Q: The target is a PPM-type phosphatase domain-containing protein from Jeotgalibacillus, or possibly one domain of it: MKKGIKLDILRIPTDFGTVVVYTDGFTDKGSKGKVFAELNGFSAFAVGHHRKRTIIRAITQLHQKLSLSQDFSQ

The starting binder is a nanobody: EVQLVESGGGLVQPGGSLRLSCAASGIYVLFVSMSWVRQAPGKGLEWIGRIHVSGSTNYNPSLKSLVTISRDNSKNTLYLQMNSLRAEDTATYYCATSGGGGGGVGGAYWGQGTTVTVSS

Predicted complex (target, then binder):
């Protein structure tokens, strides 16, 4: 039986559905980590040394991709 | 759990300016349309304006020249800048999610409010 490694997963409601955010790393204060965020077939990656700030960077990139695709029209 | 917390209210003289903050958690302000609403003592709710996910804003025409809504993505925070304040602007100010019927968060979440008093 294999031991699994779980990523931390956040499910965040938005006006367009749920953004799923995966984080790996950030184990100690200031240590490196990775963030992957996805929504509706769009995704973004970020790496950094502050979990909250790195998540915000991934969310910002995801927002830019949706904006360029004009998915924000309502 | 979604939480919205307003701050920055207080006593201000007529003609003054004030910036209110709405700190969000459990949502990201880049992905949820947000509104500011106020309630003067003994009055009904008055819509101030909205910032859409795209960043576009829409304001109550009677307040448009006096208010500006913005957001700071790095702090996940919504702002209301108010200028040229008068006694009639005395109210409790709320931020809220302002969704349509197309899915998403809707108008389900409101802050507890921050009180602004304009008095000479």
């Amino acid at each position: 039986m294999k031991k699994g490694i779980k990523l931390d997963i956040l499910r965040i409601p938005t006006d367009f559905g749920t953004v799923v955010v995966y984080t790996d790393g950030f184990t100690d204060k200031g240590s490196k980590g990775k963030v992957f965020a996805e929504l509706n077939g769009f995704s973004a990656f970020a790496v950094g040394h502050h979990r909250k700030r790195t998540i915000i960077r991934a969310i910002t990139q995801l927002h830019q991709k949706l904006s360029l695709s004009q998915d924000f029209s309502q | 759990e979604v939480q919205l917390v307003e701050s920055g209210g207080g006593l201000v003289q007529p003609g003054g300016s004030l910036r209110l903050s709405c700190a969000a958690s459990g949502i990201y302000v880049l992905f949820v349309s947000m509104s500011w609403v106020r309630q003067a003592p003994g009055k009904g709710l008055e819509w101030i304006g909205r910032i859409h996910v795209s960043g576009s804003t829409n304001y109550n025409p009677s307040l448009k020249s006096l208010v500006t809504i913005s957001r700071d993505n790095s702090k996940n925070t919504l702002y209301l800048q108010m200028n040229s304040l008068r006694a009639e602007d005395t109210a409790t100010y709320y931020c809220a999610t302002s969704g349509g019927g197309g899915g998403g968060v809707g108008g389900a979440y409101w802050g507890q409010g921050t009180t602004v008093t304009v008095s000479s």

Where do they meet?

A: Every structure and outcome here is a computed prediction, with nothing measured. Numbering is sequential along each chain. The site joins a target strand and loop, around I12 to F16, with a helix bearing I56, I59, T60 and H63. The binder's CDR1 supplies most contacts, helped by V53 in CDR2, framework N73 and V105 in CDR3. Each step is compared with the reference, meaning the best design so far.

Q: What do F31L and V32I in CDR1 do?

A: The variant is predicted to bind much more tightly and becomes the reference. L31 gives up phenylalanine's contacts with target F16, L39 and L62, but keeps T14, I59, H63 and a backbone-to-backbone hydrogen bond with D15. I32 rests against target T14, which valine only grazes. Elsewhere, binder Y109 replaces V105 against target P13, and binder L30 loses its backbone hydrogen bond to target H63. A better fit around the target loop is plausible, though this step cannot separate the changes.

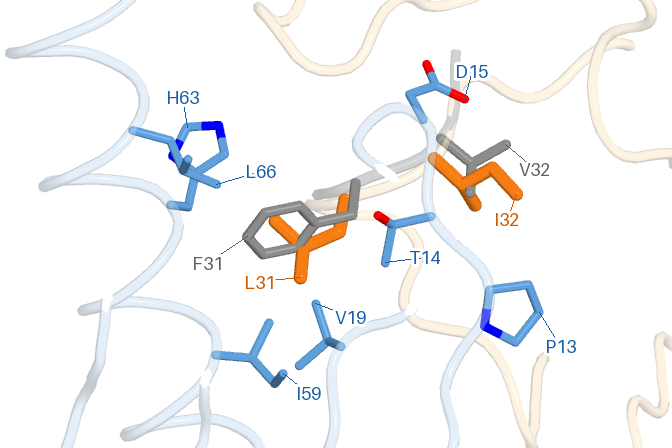
F31L and V32I near target T14, D15, I59 and H63, with old side chains gray, new ones orange and target residues blue. Only one of the repeated predictions is pictured each time, with dashes for its possible hydrogen bonds; the text goes by what most predictions agree on, which may be fewer bonds.

Q: What about Y28T with I32L?

A: Binding is far less likely, by the model, and no reliable arrangement emerges. In the reference, binder Y28 lies against target I12, I55, I56 and I59. Threonine may be too small for that hydrophobic patch, and leucine's different branching may suit target T14 less well.

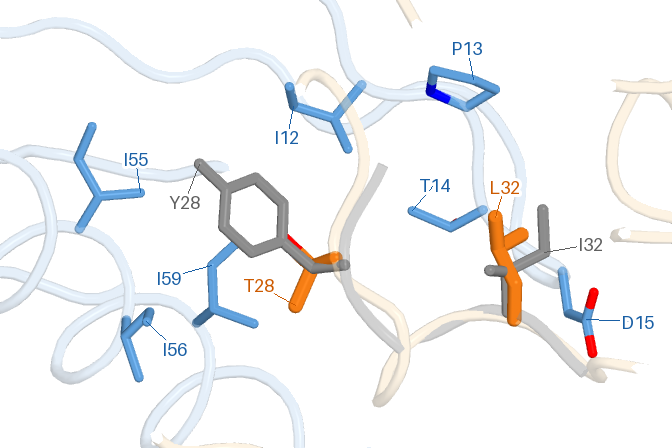
Y28T and I32L laid onto the reference pose, near target I12, T14, I55, I56 and I59.

Q: And L31W with I32Y?

A: Predicted binding is much weaker, with no dependable pose. The reference's L31 and I32 both touch target T14, and two bulky aromatic side chains could crowd that loop.

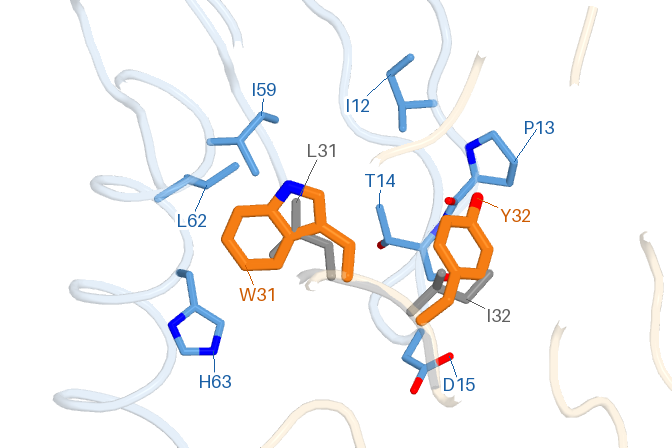
L31W and I32Y laid onto the reference pose, near target T14, D15, I59 and H63.

Q: How do G26T and L30M, also in CDR1, fare?

A: They underperform badly in silico, and the binder cannot be placed confidently. In the reference, G26 only brushes target I12 and P13, while L30 leans on target T60 and H63. Threonine may restrict the backbone, or flexible methionine may sit less securely on the helix.

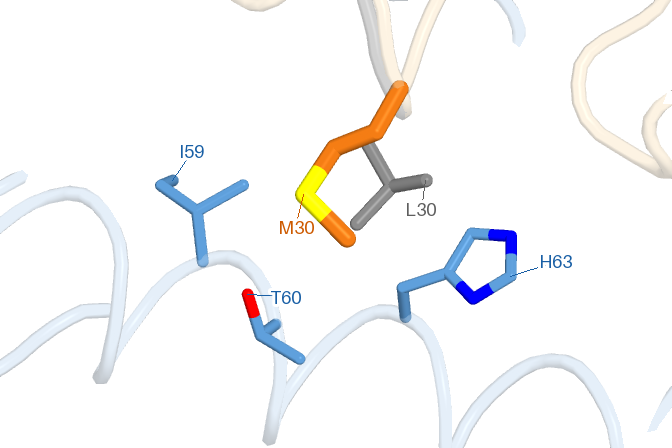
L30M laid onto the reference pose, beside target I59, T60 and H63.

Q: What happens with L31F and I32T?

A: The pair is predicted to be strongly deleterious. It restores the ring at binder position 31 and puts a smaller, polar residue where isoleucine meets target T14. Without a trustworthy pose, the new contacts are unknown.

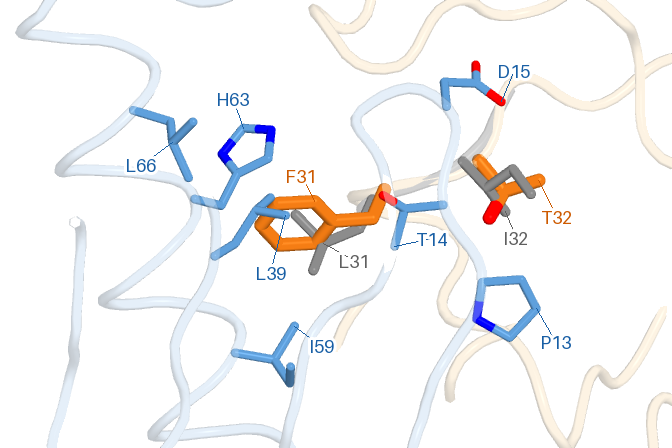
L31F and I32T near target T14, D15, L39, I59 and H63.

Q: What of G26Y and S33T in CDR1?

A: Predicted binding is stronger, and both enter the reference. Y26 reaches L10 on the target strand, a hydrophobic contact that glycine lacks. T33 keeps serine's backbone and side-chain hydrogen bonds to target D15, as it still offers a hydroxyl. The added contact is a plausible explanation, but threonine may also contribute.

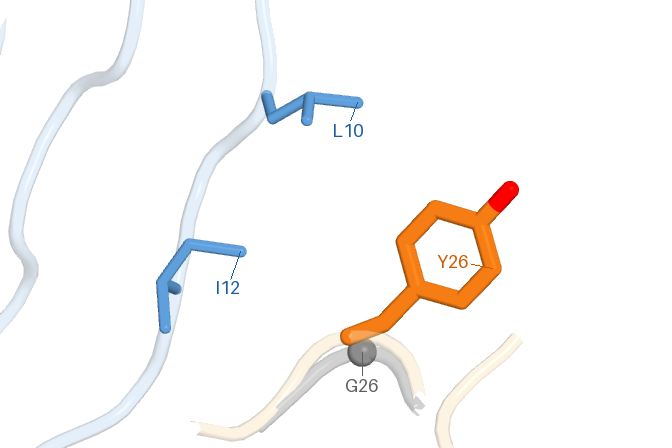
G26Y beside target L10 and I12.

Q: And I27L alone, in the same loop?

A: It is predicted to bind much more weakly, so I27 stays. Both side chains touch target P13, and the contacts do not explain the difference. Isoleucine branches closer to the backbone, which may help shape CDR1.

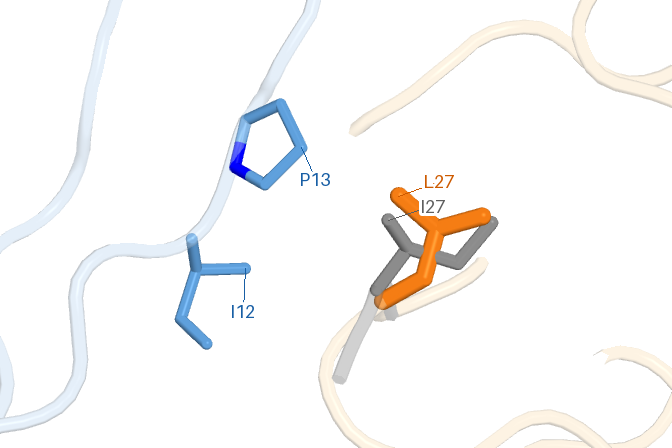
I27L beside target I12 and P13.

Q: How does L31F do with H52S in CDR2?

A: This variant greatly underperforms the reference in silico. F31 adds target F16 and L62, and binder L30 regains its backbone bond to target H63. However, S52 loses histidine's contact with target Q74, and binder Y109 leaves target P13. Either change could be responsible.

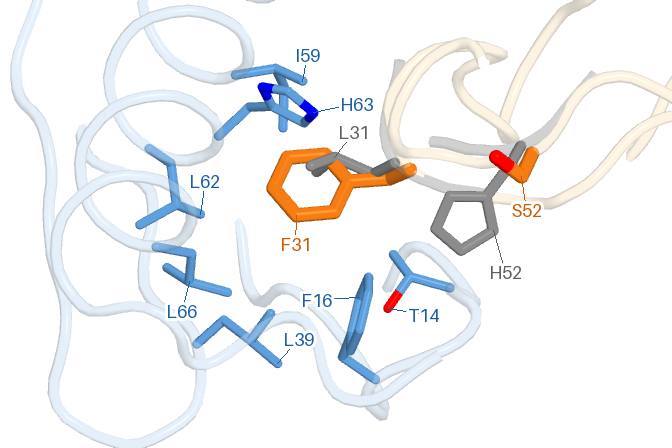
L31F and H52S, with target T14, F16, I59, L62 and H63.

Q: What about L31I with S56T in CDR2?

A: By the model, this design is far less likely to bind, and its placement is uncertain. In the reference, L31 sits between the target's loop and helix, and S56 hydrogen-bonds to target Q74. Both replacements branch next to the backbone, which might disturb either fit.

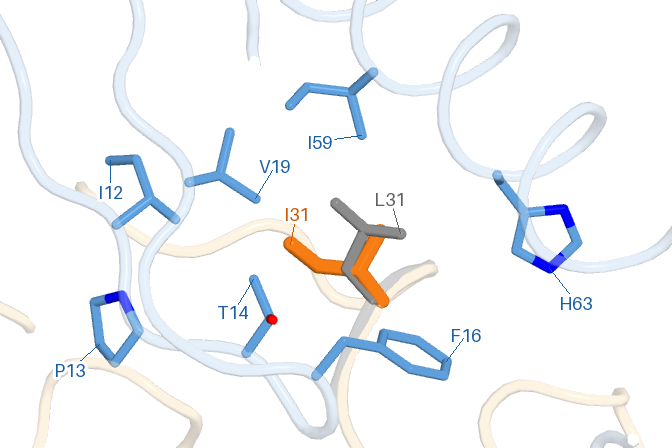
L31I laid onto the reference pose, near target T14, F16, I59 and H63.

Q: And Y26I with I32N?

A: Predicted binding is far weaker. I26 loses target L10 and only skims I12 and P13. N32 stays against target T14 and hydrogen-bonds to the backbone of P13, while binder Y109 loses its P13 contact. The new bond apparently cannot make up for the lost nonpolar contacts.

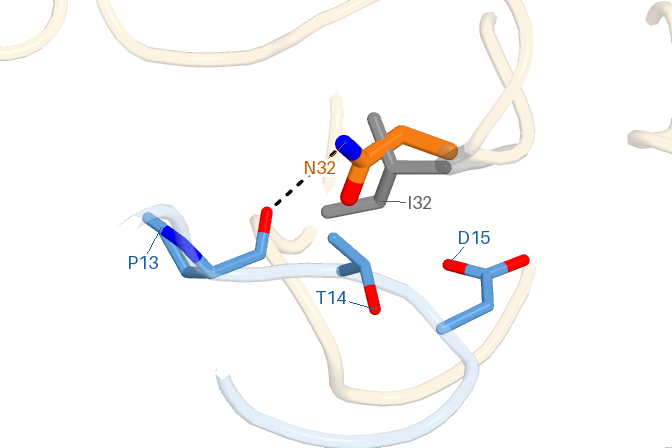
I32N beside target P13, T14 and D15.

Q: What follows from Y28P with G100K in CDR3?

A: They are predicted to be highly deleterious, leaving no convincing pose. Proline takes the aromatic ring away from the target's isoleucine patch and constrains the backbone. Binder G100 lies just within reach of target T14 and D15, where lysine may lack room.

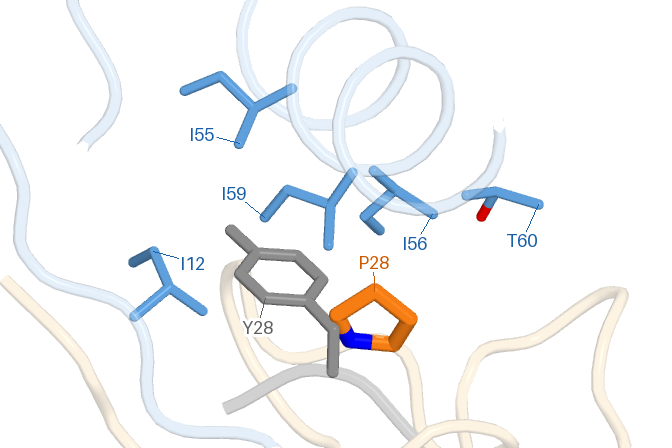
Y28P near target I12, I55, I56 and I59.

Q: How about Y28W with L30S?

A: The model makes binding much less likely and settles on no reliable complex. Tryptophan may fit the target's isoleucines poorly, or serine may be too short and polar to replace leucine against target T60 and H63.

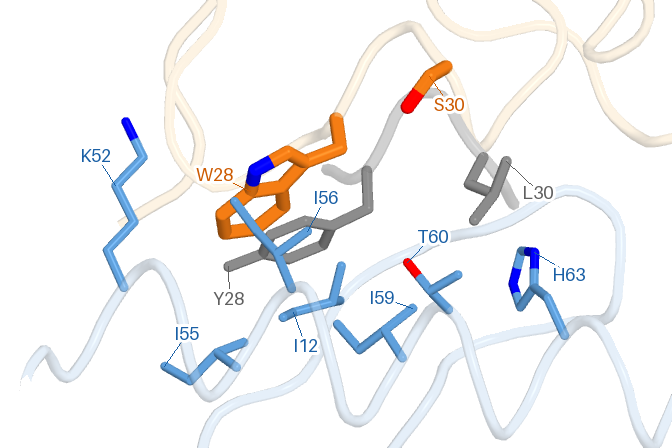
Y28W and L30S near target I12, I56, I59, T60 and H63.

Q: What does A108K in CDR3 do?

A: It is predicted to be beneficial and joins the reference. Neither alanine nor lysine makes a steady target contact here, so the interface offers no direct explanation. An effect on CDR3 conformation is possible.

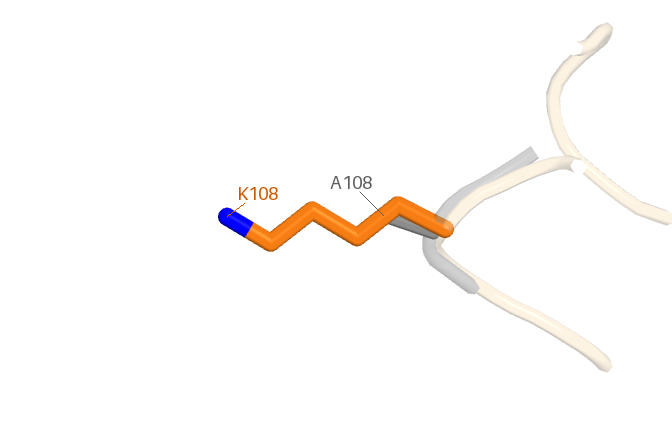
A108K, with no target residue close enough to be drawn.

Q: And I32V with V53T?

A: The pair is predicted to bind more weakly. V32 still meets target T14. T53 keeps target D15, F16 and the backbone hydrogen bond to H63 but loses F72, while binder Y26 slips off target L10. A hydroxyl may suit the target's phenylalanines less well than valine's methyl, though the changes are not separated.

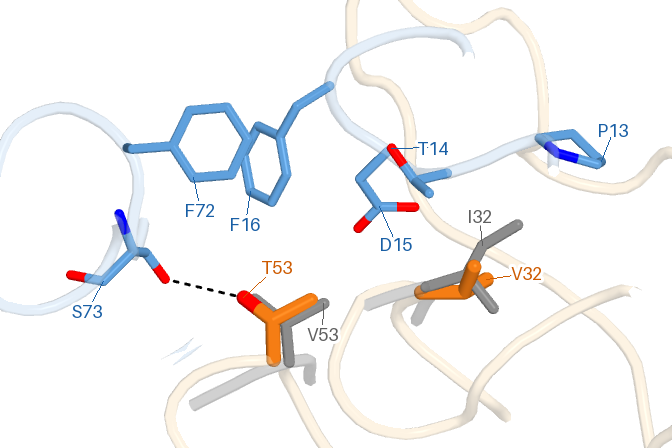
V53T and I32V near target T14, D15, F16 and F72.

Q: What does L31F do by itself?

A: Predicted binding is much weaker, so L31 stays. Phenylalanine keeps leucine's contacts and adds target F16, L39 and L62, and binder H52 gains a hydrogen bond to the backbone of target F72. This isolates a preference for leucine that the contacts do not explain. The ring may touch more residues because it is crowded between loop and helix.

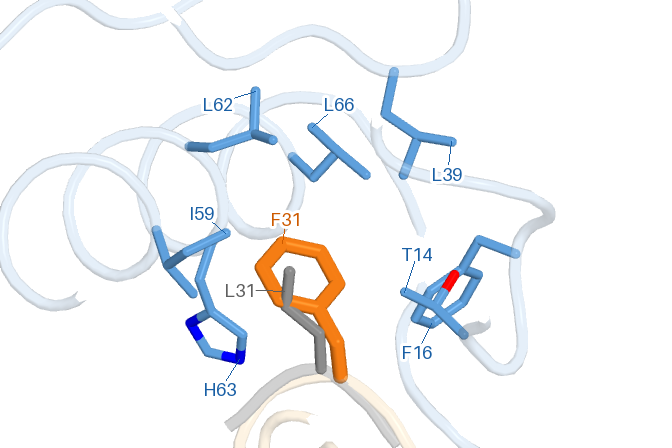
L31F among target T14, F16, L39, I59, L62 and H63.

Q: And T33N?

A: It underperforms in silico, and T33 is kept. N33 preserves the hydrogen bonding to target D15, while binder L31 gains target F16 and binder I32 gains D15. However, binder V53 loses D15, and binder N73 loses its hydrogen bond to target T60. The longer side chain may shift how the binder sits.

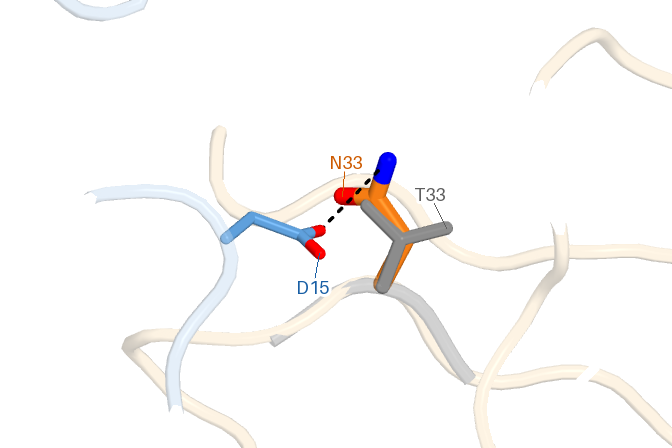
T33N beside target D15.

Q: Which design is best overall?

A: The one carrying G26Y, F31L, V32I, S33T and A108K: EVQLVESGGGLVQPGGSLRLSCAASYIYVLLITMSWVRQAPGKGLEWIGRIHVSGSTNYNPSLKSLVTISRDNSKNTLYLQMNSLRAEDTATYYCATSGGGGGGVGGKYWGQGTTVTVSS

It is predicted to bind far more tightly than the start, with a confidently modelled interface.

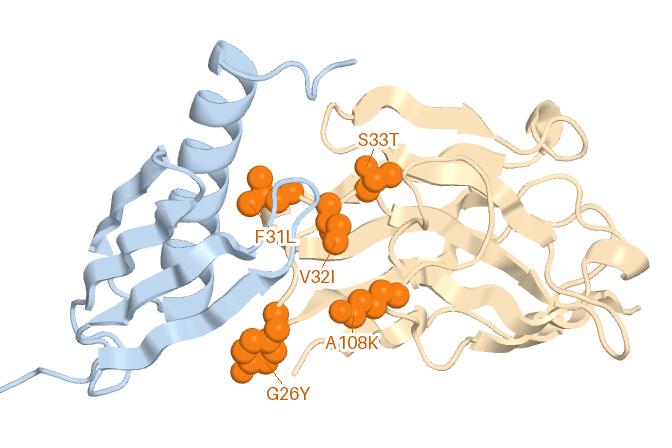
The whole final complex, with the target pale blue, the binder pale orange and side chains that differ from the start as orange spheres.

Q: What does this target want from a binder?

A: The predictions favor a largely hydrophobic CDR1 spanning the target's strand, loop and helix. Single changes support I27 over leucine against target P13, L31 over phenylalanine against target T14, I59 and H63, and the short, hydroxyl-bearing T33 over asparagine at target D15. They also favor binder K108 over alanine, without a steady contact.

Paired changes give less certain support to aromatic Y26 at target L10, Y28 on the isoleucine patch, and aliphatic L30, I32 and V53, which meet target H63, T14 and F72 respectively. The best model also retains backbone hydrogen bonds to target D15 and H63, and binder N73's bond to target T60.

The predictions argue against aromatic bulk at binder position 31 and, more tentatively, against replacing Y28 or making positions 30, 32 and 53 polar. Side-chain shape appears to matter more here than how many target residues are touched.